Target, a MarR family transcriptional regulator from Thermoprotei (possibly a single domain of it): MSREERIVIDYFIKNLSVGEILAVKELRLLHRLEDPTRIIDTLIRKGLLEKGAGCISLSRRVRDIISKRDKL

Starting binder, a nanobody (VHH): EVQLVESGGGLVQAGGSLRLSCVASGITDDSLLMAWYRQPPGNERDWVATILVGYKFYADSVKGRFTVSRDNAKNTLYLQMNSLEPEDTATYYCWDHVRNIWGQGTLVTVSS

A model of the two together, with the target as the first chain:
Amino acid sequence: MSREERIVIDYFIKNLSVGEILAVKELRLLHRLEDPTRIIDTLIRKGLLEKGAGCISLSRRVRDIISKRDKL
Amino acid sequence: EVQLVESGGGLVQAGGSLRLSCVASGITDDSLLMAWYRQPPGNERDWVATILVGYKFYADSVKGRFTVSRDNAKNTLYLQMNSLEPEDTATYYCWDHVRNIWGQGTLVTVSS
Repeated sequence: MSREERIVIDYFIKNLSVGEILAVKELRLLHRLEDPTRIIDTLIRKGLLEKGAGCISLSRRVRDIISKRDKL
Repeated sequence: EVQLVESGGGLVQAGGSLRLSCVASGITDDSLLMAWYRQPPGNERDWVATILVGYKFYADSVKGRFTVSRDNAKNTLYLQMNSLEPEDTATYYCWDHVRNIWGQGTLVTVSS
């Protein structure tokens, strides 16, 4: 697990769904990632992020797992 | 081929501790999402804990007592179980999201 992959996942856990251009810009400028697009593409291949309608978000499987927390 | 092998189960008295291990055999695993589930006798399989990258999530029934962790160099997922209660008696399963595979399970029995 790279430090960069953790930064990107943390970003999308906090922001859930973000426009692709804005996400790349913020990850590069505010979070100091050299190549956010490469990291995003890697996480999409691993099934953790997904693209749709010009946005990047946590994948449906990840959102389902996070939402399955027991409220007992 | 990849297999998950759980170990560390056994008989323990209430209040005791156990550490479960789940070793991925066959290949180096880059899985970013793994989980522990458990199936109490005669009941459905319940979610216990998830590790996502570096984030850890727990069912409310185990929060504060169980800790999930991972050693990526060893391809091993751990579940440290403390303050065990009879209600924790179950077969514990390891799950790998990327490969959608389950281990065979390890039985934990907690006696009062």

The site considered here comprised target residues S2, E5, R6, I9, I13, L43, K46, R61, V62, I65 and I66 in helices, and G47, L48, S67, K68 and D70 in loops. Numbering runs sequentially along each chain, not by an antibody scheme.

Every structure and outcome below was computed, and none was measured at the bench. Each round made one edit to the parent sequence, the best design up to that point. The starting nanobody could not be placed on the target with confidence.

## Round 1: position 97

With H to K at position 97, in CDR3, the binder's predicted hold on the target loosened. The edit replaced a ring with a flexible, positively charged chain, but neither version had a reliable pose, so no contact could explain the drop. The parent sequence kept H97.

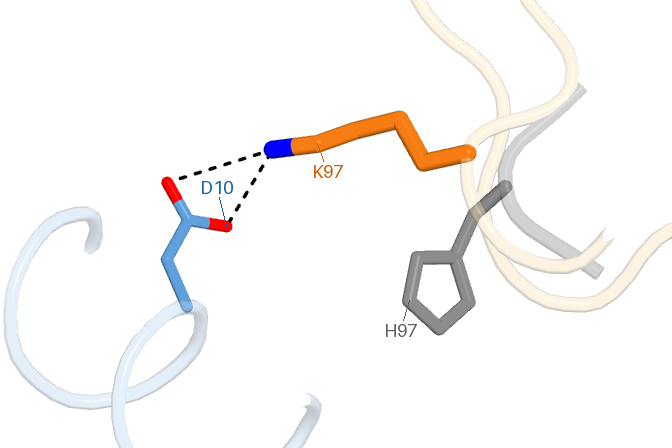
H to K at position 97 near target D10, with the old binder laid onto the new pose, the old side chain in gray, the new one in orange and target residues in blue. Dashes in these pictures mark polar contacts in a single prediction; the discussion ignores those that don't recur across predictions.

## Round 2: position 54

After G to S at position 54, in CDR2, the predicted affinity stayed about level with the parent sequence. Serine added a small hydroxyl-bearing side chain, and the binder's placement remained uncertain. The edit was not kept.

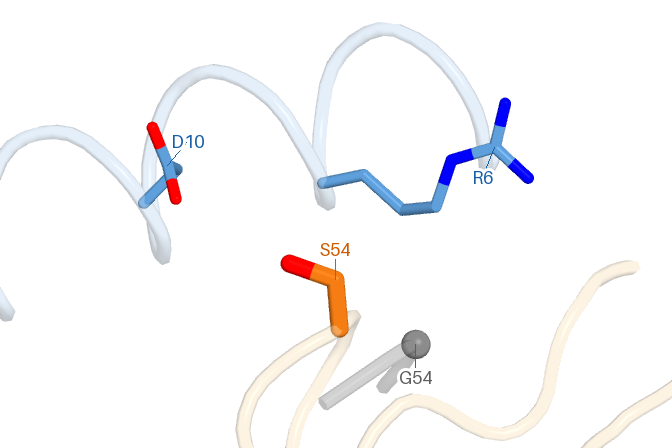
G to S at position 54, with target R6 and D10.

## Round 3: position 55

The variant with Y to P at position 55, in CDR2, was predicted to bind less strongly. Proline removed an aromatic ring and restricted the backbone. Either might have mattered, but with no trustworthy pose on either side the cause stayed open, and Y55 remained.

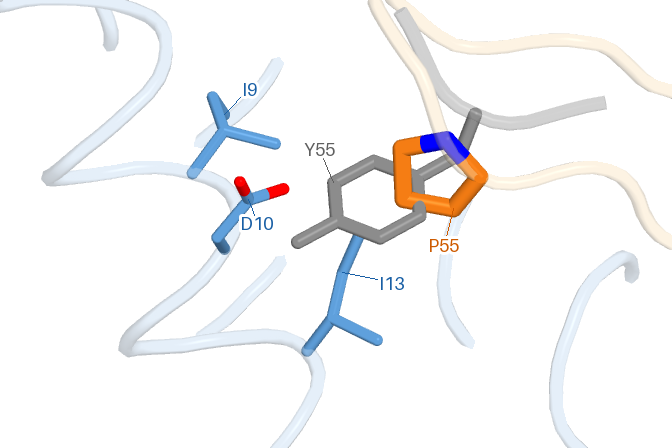
Y to P at position 55, with target I9, D10 and I13.

## Round 4: position 97

With H to F at position 97, the modelled hold tightened greatly. The binder now had a defined pose, in which F97 lay against target G47, L48, R61, V62 and I65. This patch is mostly nonpolar, and even arginine offers a hydrocarbon stem, so a phenyl ring probably suited it better than the more polar histidine. The variant became the parent sequence.

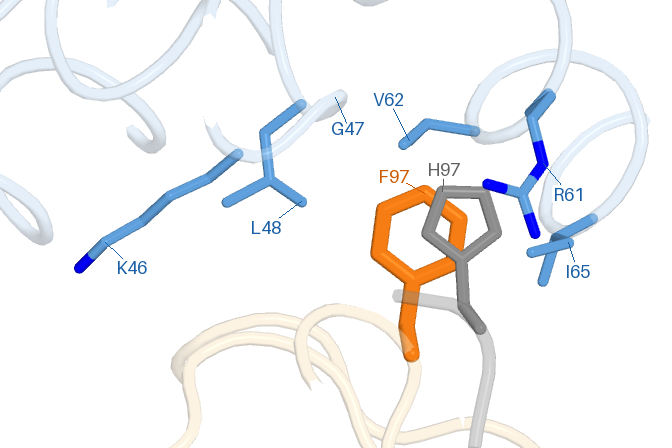
H to F at position 97, with target K46, G47, L48, R61, V62 and I65.

## Round 5: position 30

D to L at position 30, in CDR1, left the expected affinity about where it was. D30 had formed a salt bridge with target R6, whereas L30 made no lasting contact. Elsewhere, binder D60 paired with target R69 and binder W95 settled against target R61. These gains may have offset the loss, or the original bridge may have been worth little. D30 stayed.

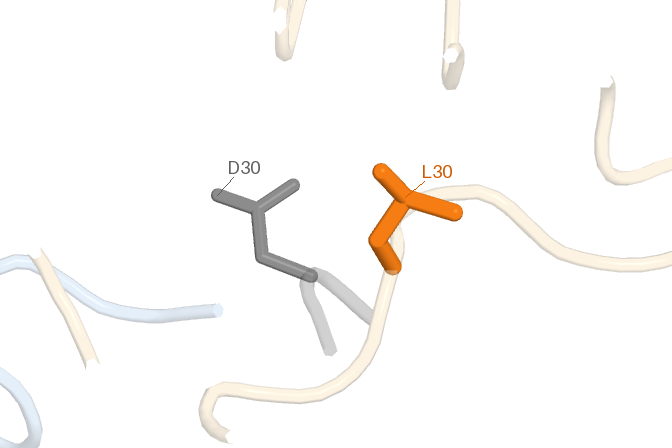
D to L at position 30, with the old binder laid onto the new pose and no target residue near enough to be drawn.

## Round 6: position 52

The variant with L to I at position 52, in CDR2, was predicted to bind about as strongly as the parent sequence. Both side chains rested on target I9 and I13. That helical surface apparently accepted either branching pattern in a hydrophobic residue of this size. L52 was retained.

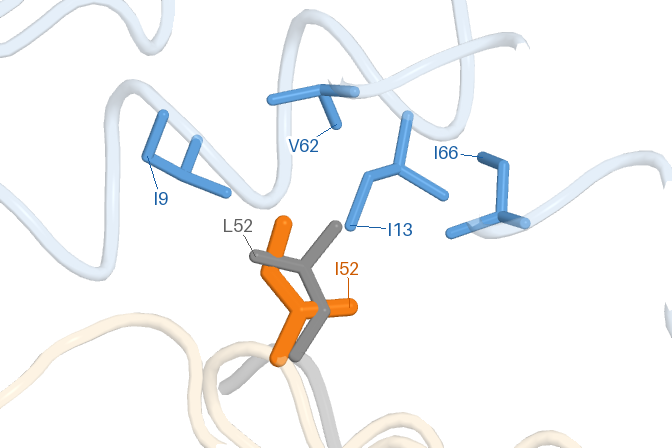
L to I at position 52, with target I9, I13, V62 and I66.

## Round 7: position 52

With L to G at position 52, the computed hold loosened sharply. The side chain that had covered target I9 and I13 was gone, and the binder no longer had a dependable pose. Since isoleucine had been tolerated, the position seemed to need nonpolar bulk, although glycine's flexibility could also have unsettled the loop. The edit was dropped.

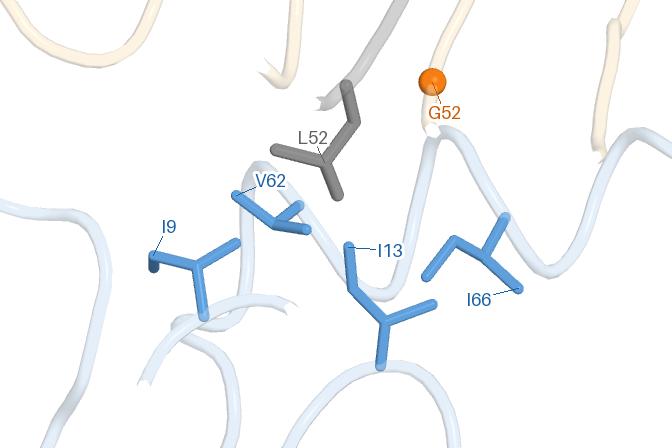
L to G at position 52, with target I9, I13, V62 and I66.

## Round 8: position 97

F to E at position 97 sank the predicted affinity far below that of the parent sequence. The ring's contacts with target G47, L48, R61, V62 and I65 gave way to an uncertain placement. Glutamate might in principle have paired with R61, but burying a charge against the surrounding nonpolar residues was probably too costly. F97 stayed.

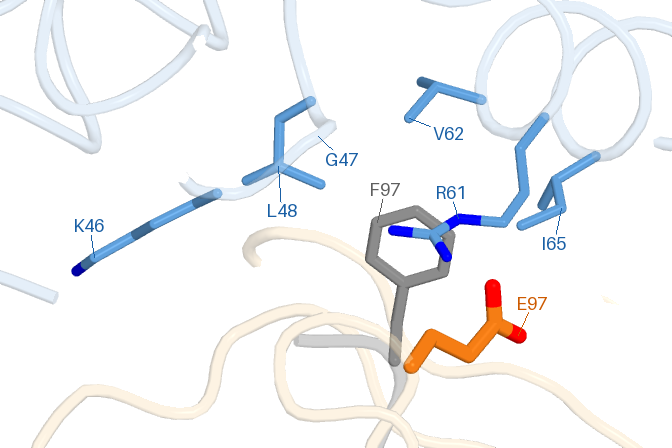
F to E at position 97, with target K46, G47, L48, R61, V62 and I65.

## Round 9: position 33

The variant with L to A at position 33, in CDR1, was expected to bind much less strongly. L33 had touched target L48 and V62, sharing them with binder F97, and with alanine the pose became unreliable. A lone methyl group probably left this part of the hydrophobic patch unfilled. L33 was kept.

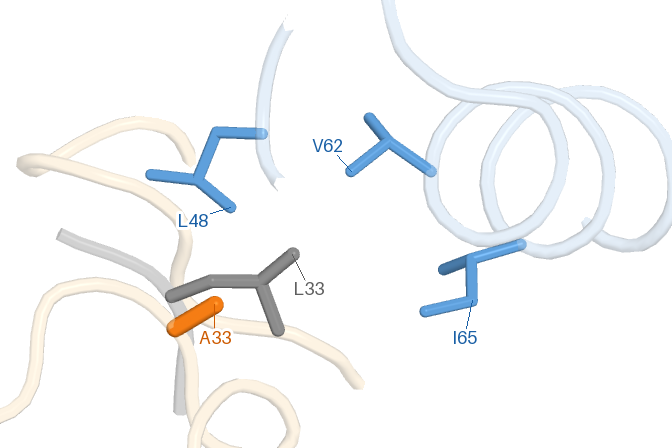
L to A at position 33, with target L48, V62 and I65.

## Round 10: position 57

With F to L at position 57, in CDR2, the predicted grip weakened greatly. F57 had leaned on target I66, while L57 met target I65 and R69 instead. Binder L33 picked up target I65 as binder F97 lost it, and binder L52 traded target I9 for I66. The cost may have come from this rearrangement of neighbouring hydrophobic contacts more than from losing the ring itself. The parent sequence was unchanged.

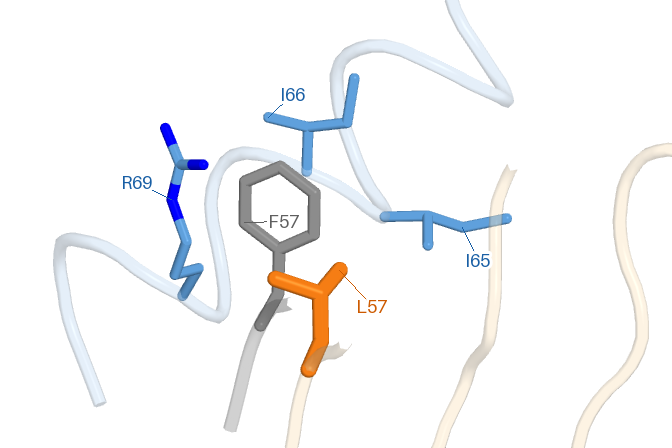
F to L at position 57, with target I65, I66 and R69.

## Round 11: position 33

After P to replace leucine, that is, L to P at position 33, the modelled affinity fell far below that of the parent sequence. P33 still reached target L48 but touched I65 in place of V62. Binder D29 gained a salt bridge with target K46 while coming close to the like-charged target E5, and binder D30 hydrogen-bonded to the backbone of target M1. Proline's compact ring and rigid backbone may have reshaped CDR1 in a way these polar additions could not repay. The edit was discarded.

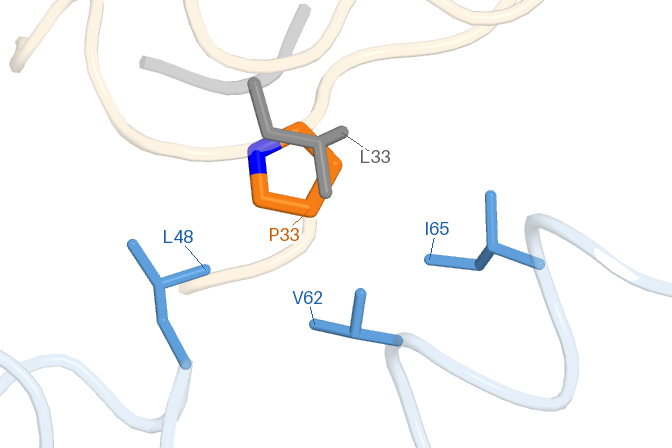
L to P at position 33, with target L48, V62 and I65.

## Round 12: position 32

The variant with L to F at position 32, in CDR1, was predicted to bind less strongly. L32 had sat against target E5 and L48. F32 reached target M1, I9, K46 and L48, and binder D29 gained a backbone-to-backbone hydrogen bond with target M1. However, binder L33 lost target L48 and binder V98 lost target K46, suggesting that the larger ring made its contacts by crowding out its neighbours. L32 remained.

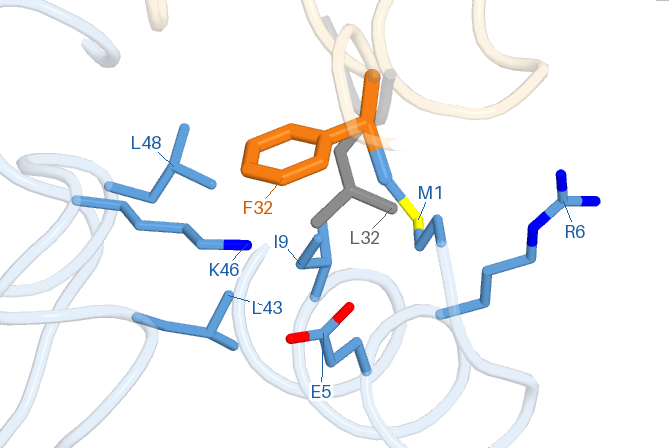
L to F at position 32, with target M1, E5, R6, I9, L43, K46 and L48.

## Round 13: position 97

With F to I at position 97, the computed hold became far looser. The seat that F97 had found among target G47, L48, R61, V62 and I65 was not reproduced, and no convincing pose emerged. Isoleucine is also nonpolar, so the patch seemed to require the reach and flat face of the phenyl ring as well. F97 was retained.

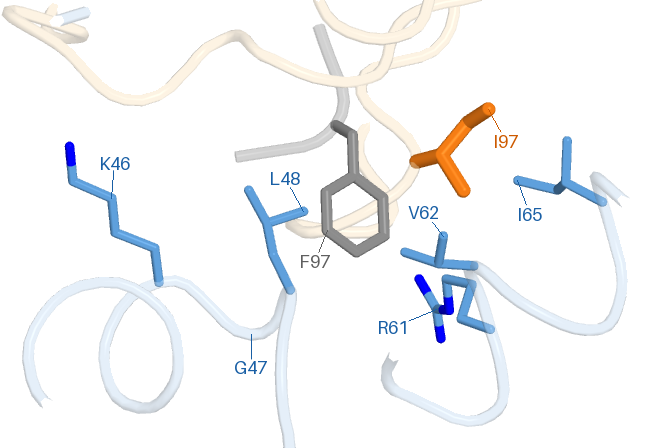
F to I at position 97, with target K46, G47, L48, R61, V62 and I65.

## Round 14: position 33

L to I at position 33 put the expected affinity far beneath that of the parent sequence. I33 touched target L48 and V62 just as leucine had, but binder L52 moved from target I9 to I66 and binder F97 lost target G47. Branching closer to the backbone may have shifted the fit, though these modest changes only partly explained so large a drop. L33 stayed.

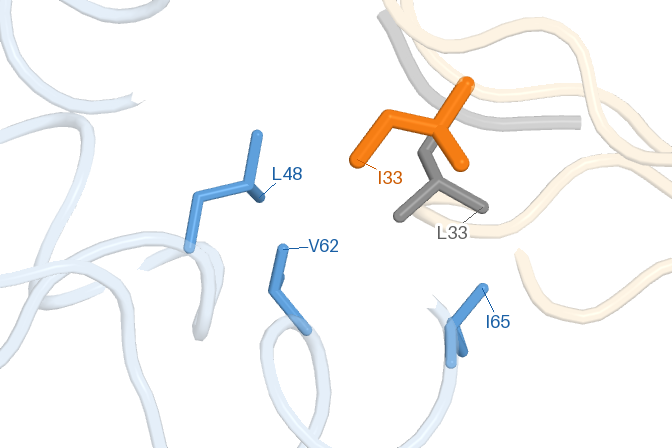
L to I at position 33, with target L48, V62 and I65.

## Round 15: position 57

The variant with F to K at position 57 was predicted to bind more strongly. Where F57 had rested on target I66, K57 formed a salt bridge with target D70, and the pose shifted. Binder D29 gained a salt bridge with target K46, while binder T50 left target I65 and binder Y55 lost its hydrogen bond to target D10. Lysine's long, charged chain probably suited this polar edge of the site in a way leucine could not, although the new pose may have contributed. This became the parent sequence.

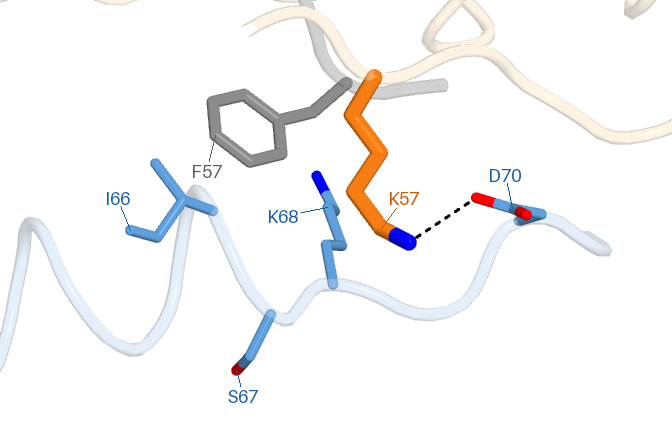
F to K at position 57, with target I66, S67, K68 and D70.

## Round 16: position 54

With G to N at position 54, the predicted hold tightened. Neither residue made a persistent contact with the target, so the contacts did not explain the gain. An indirect effect on the shape of CDR2 was possible, and the neutral result for serine had come from a different parent sequence with no settled pose. The edit was carried forward.

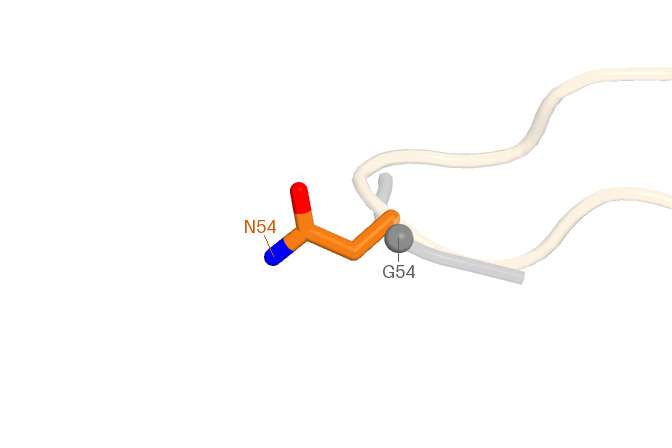
G to N at position 54, with no target residue near enough to be drawn.

## The resulting design

The best design overall combined H to F at position 97, F to K at position 57 and G to N at position 54: EVQLVESGGGLVQAGGSLRLSCVASGITDDSLLMAWYRQPPGNERDWVATILVNYKKYADSVKGRFTVSRDNAKNTLYLQMNSLEPEDTATYYCWDFVRNIWGQGTLVTVSS

It was predicted to bind far better than the starting nanobody, with moderate confidence in the interface. In this structure binder K57 lay along target I66 and S67, and its salt bridge with target D70 was no longer seen.

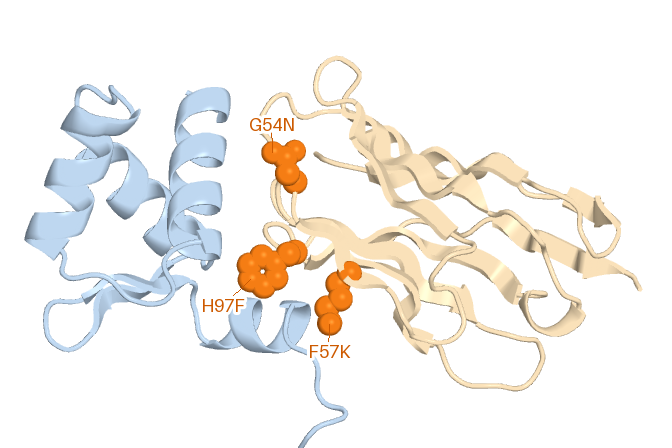
The whole final complex, with the target in pale blue, the binder in pale orange and the side chains that differ from the start as orange spheres.

## What the target wants

The predictions favored a closely fitted hydrophobic core. Binder position 97 needed phenylalanine over target G47, L48, R61, V62 and I65, and position 33 needed leucine beside it on target L48 and V62. Position 52 took leucine or isoleucine against target I9 and I13, and position 32 did better with leucine than with a bulkier ring. Binder Y55 supported this core, lying on target I13 and I66 and hydrogen-bonding to the I66 backbone.

At the rim, the predictions favored lysine at binder position 57 and, for unclear reasons, asparagine at 54. Binder D29 and D30 paired with target K46 and R6, though the D30 bridge appeared dispensable. The changes to avoid were a charge at 97, lost bulk at 33 or 52, proline at 33 or 55, and leucine at 57. Even swaps between hydrophobic residues were costly at 33 and 97, where the predictions seemed to depend on shape as much as on nonpolar character.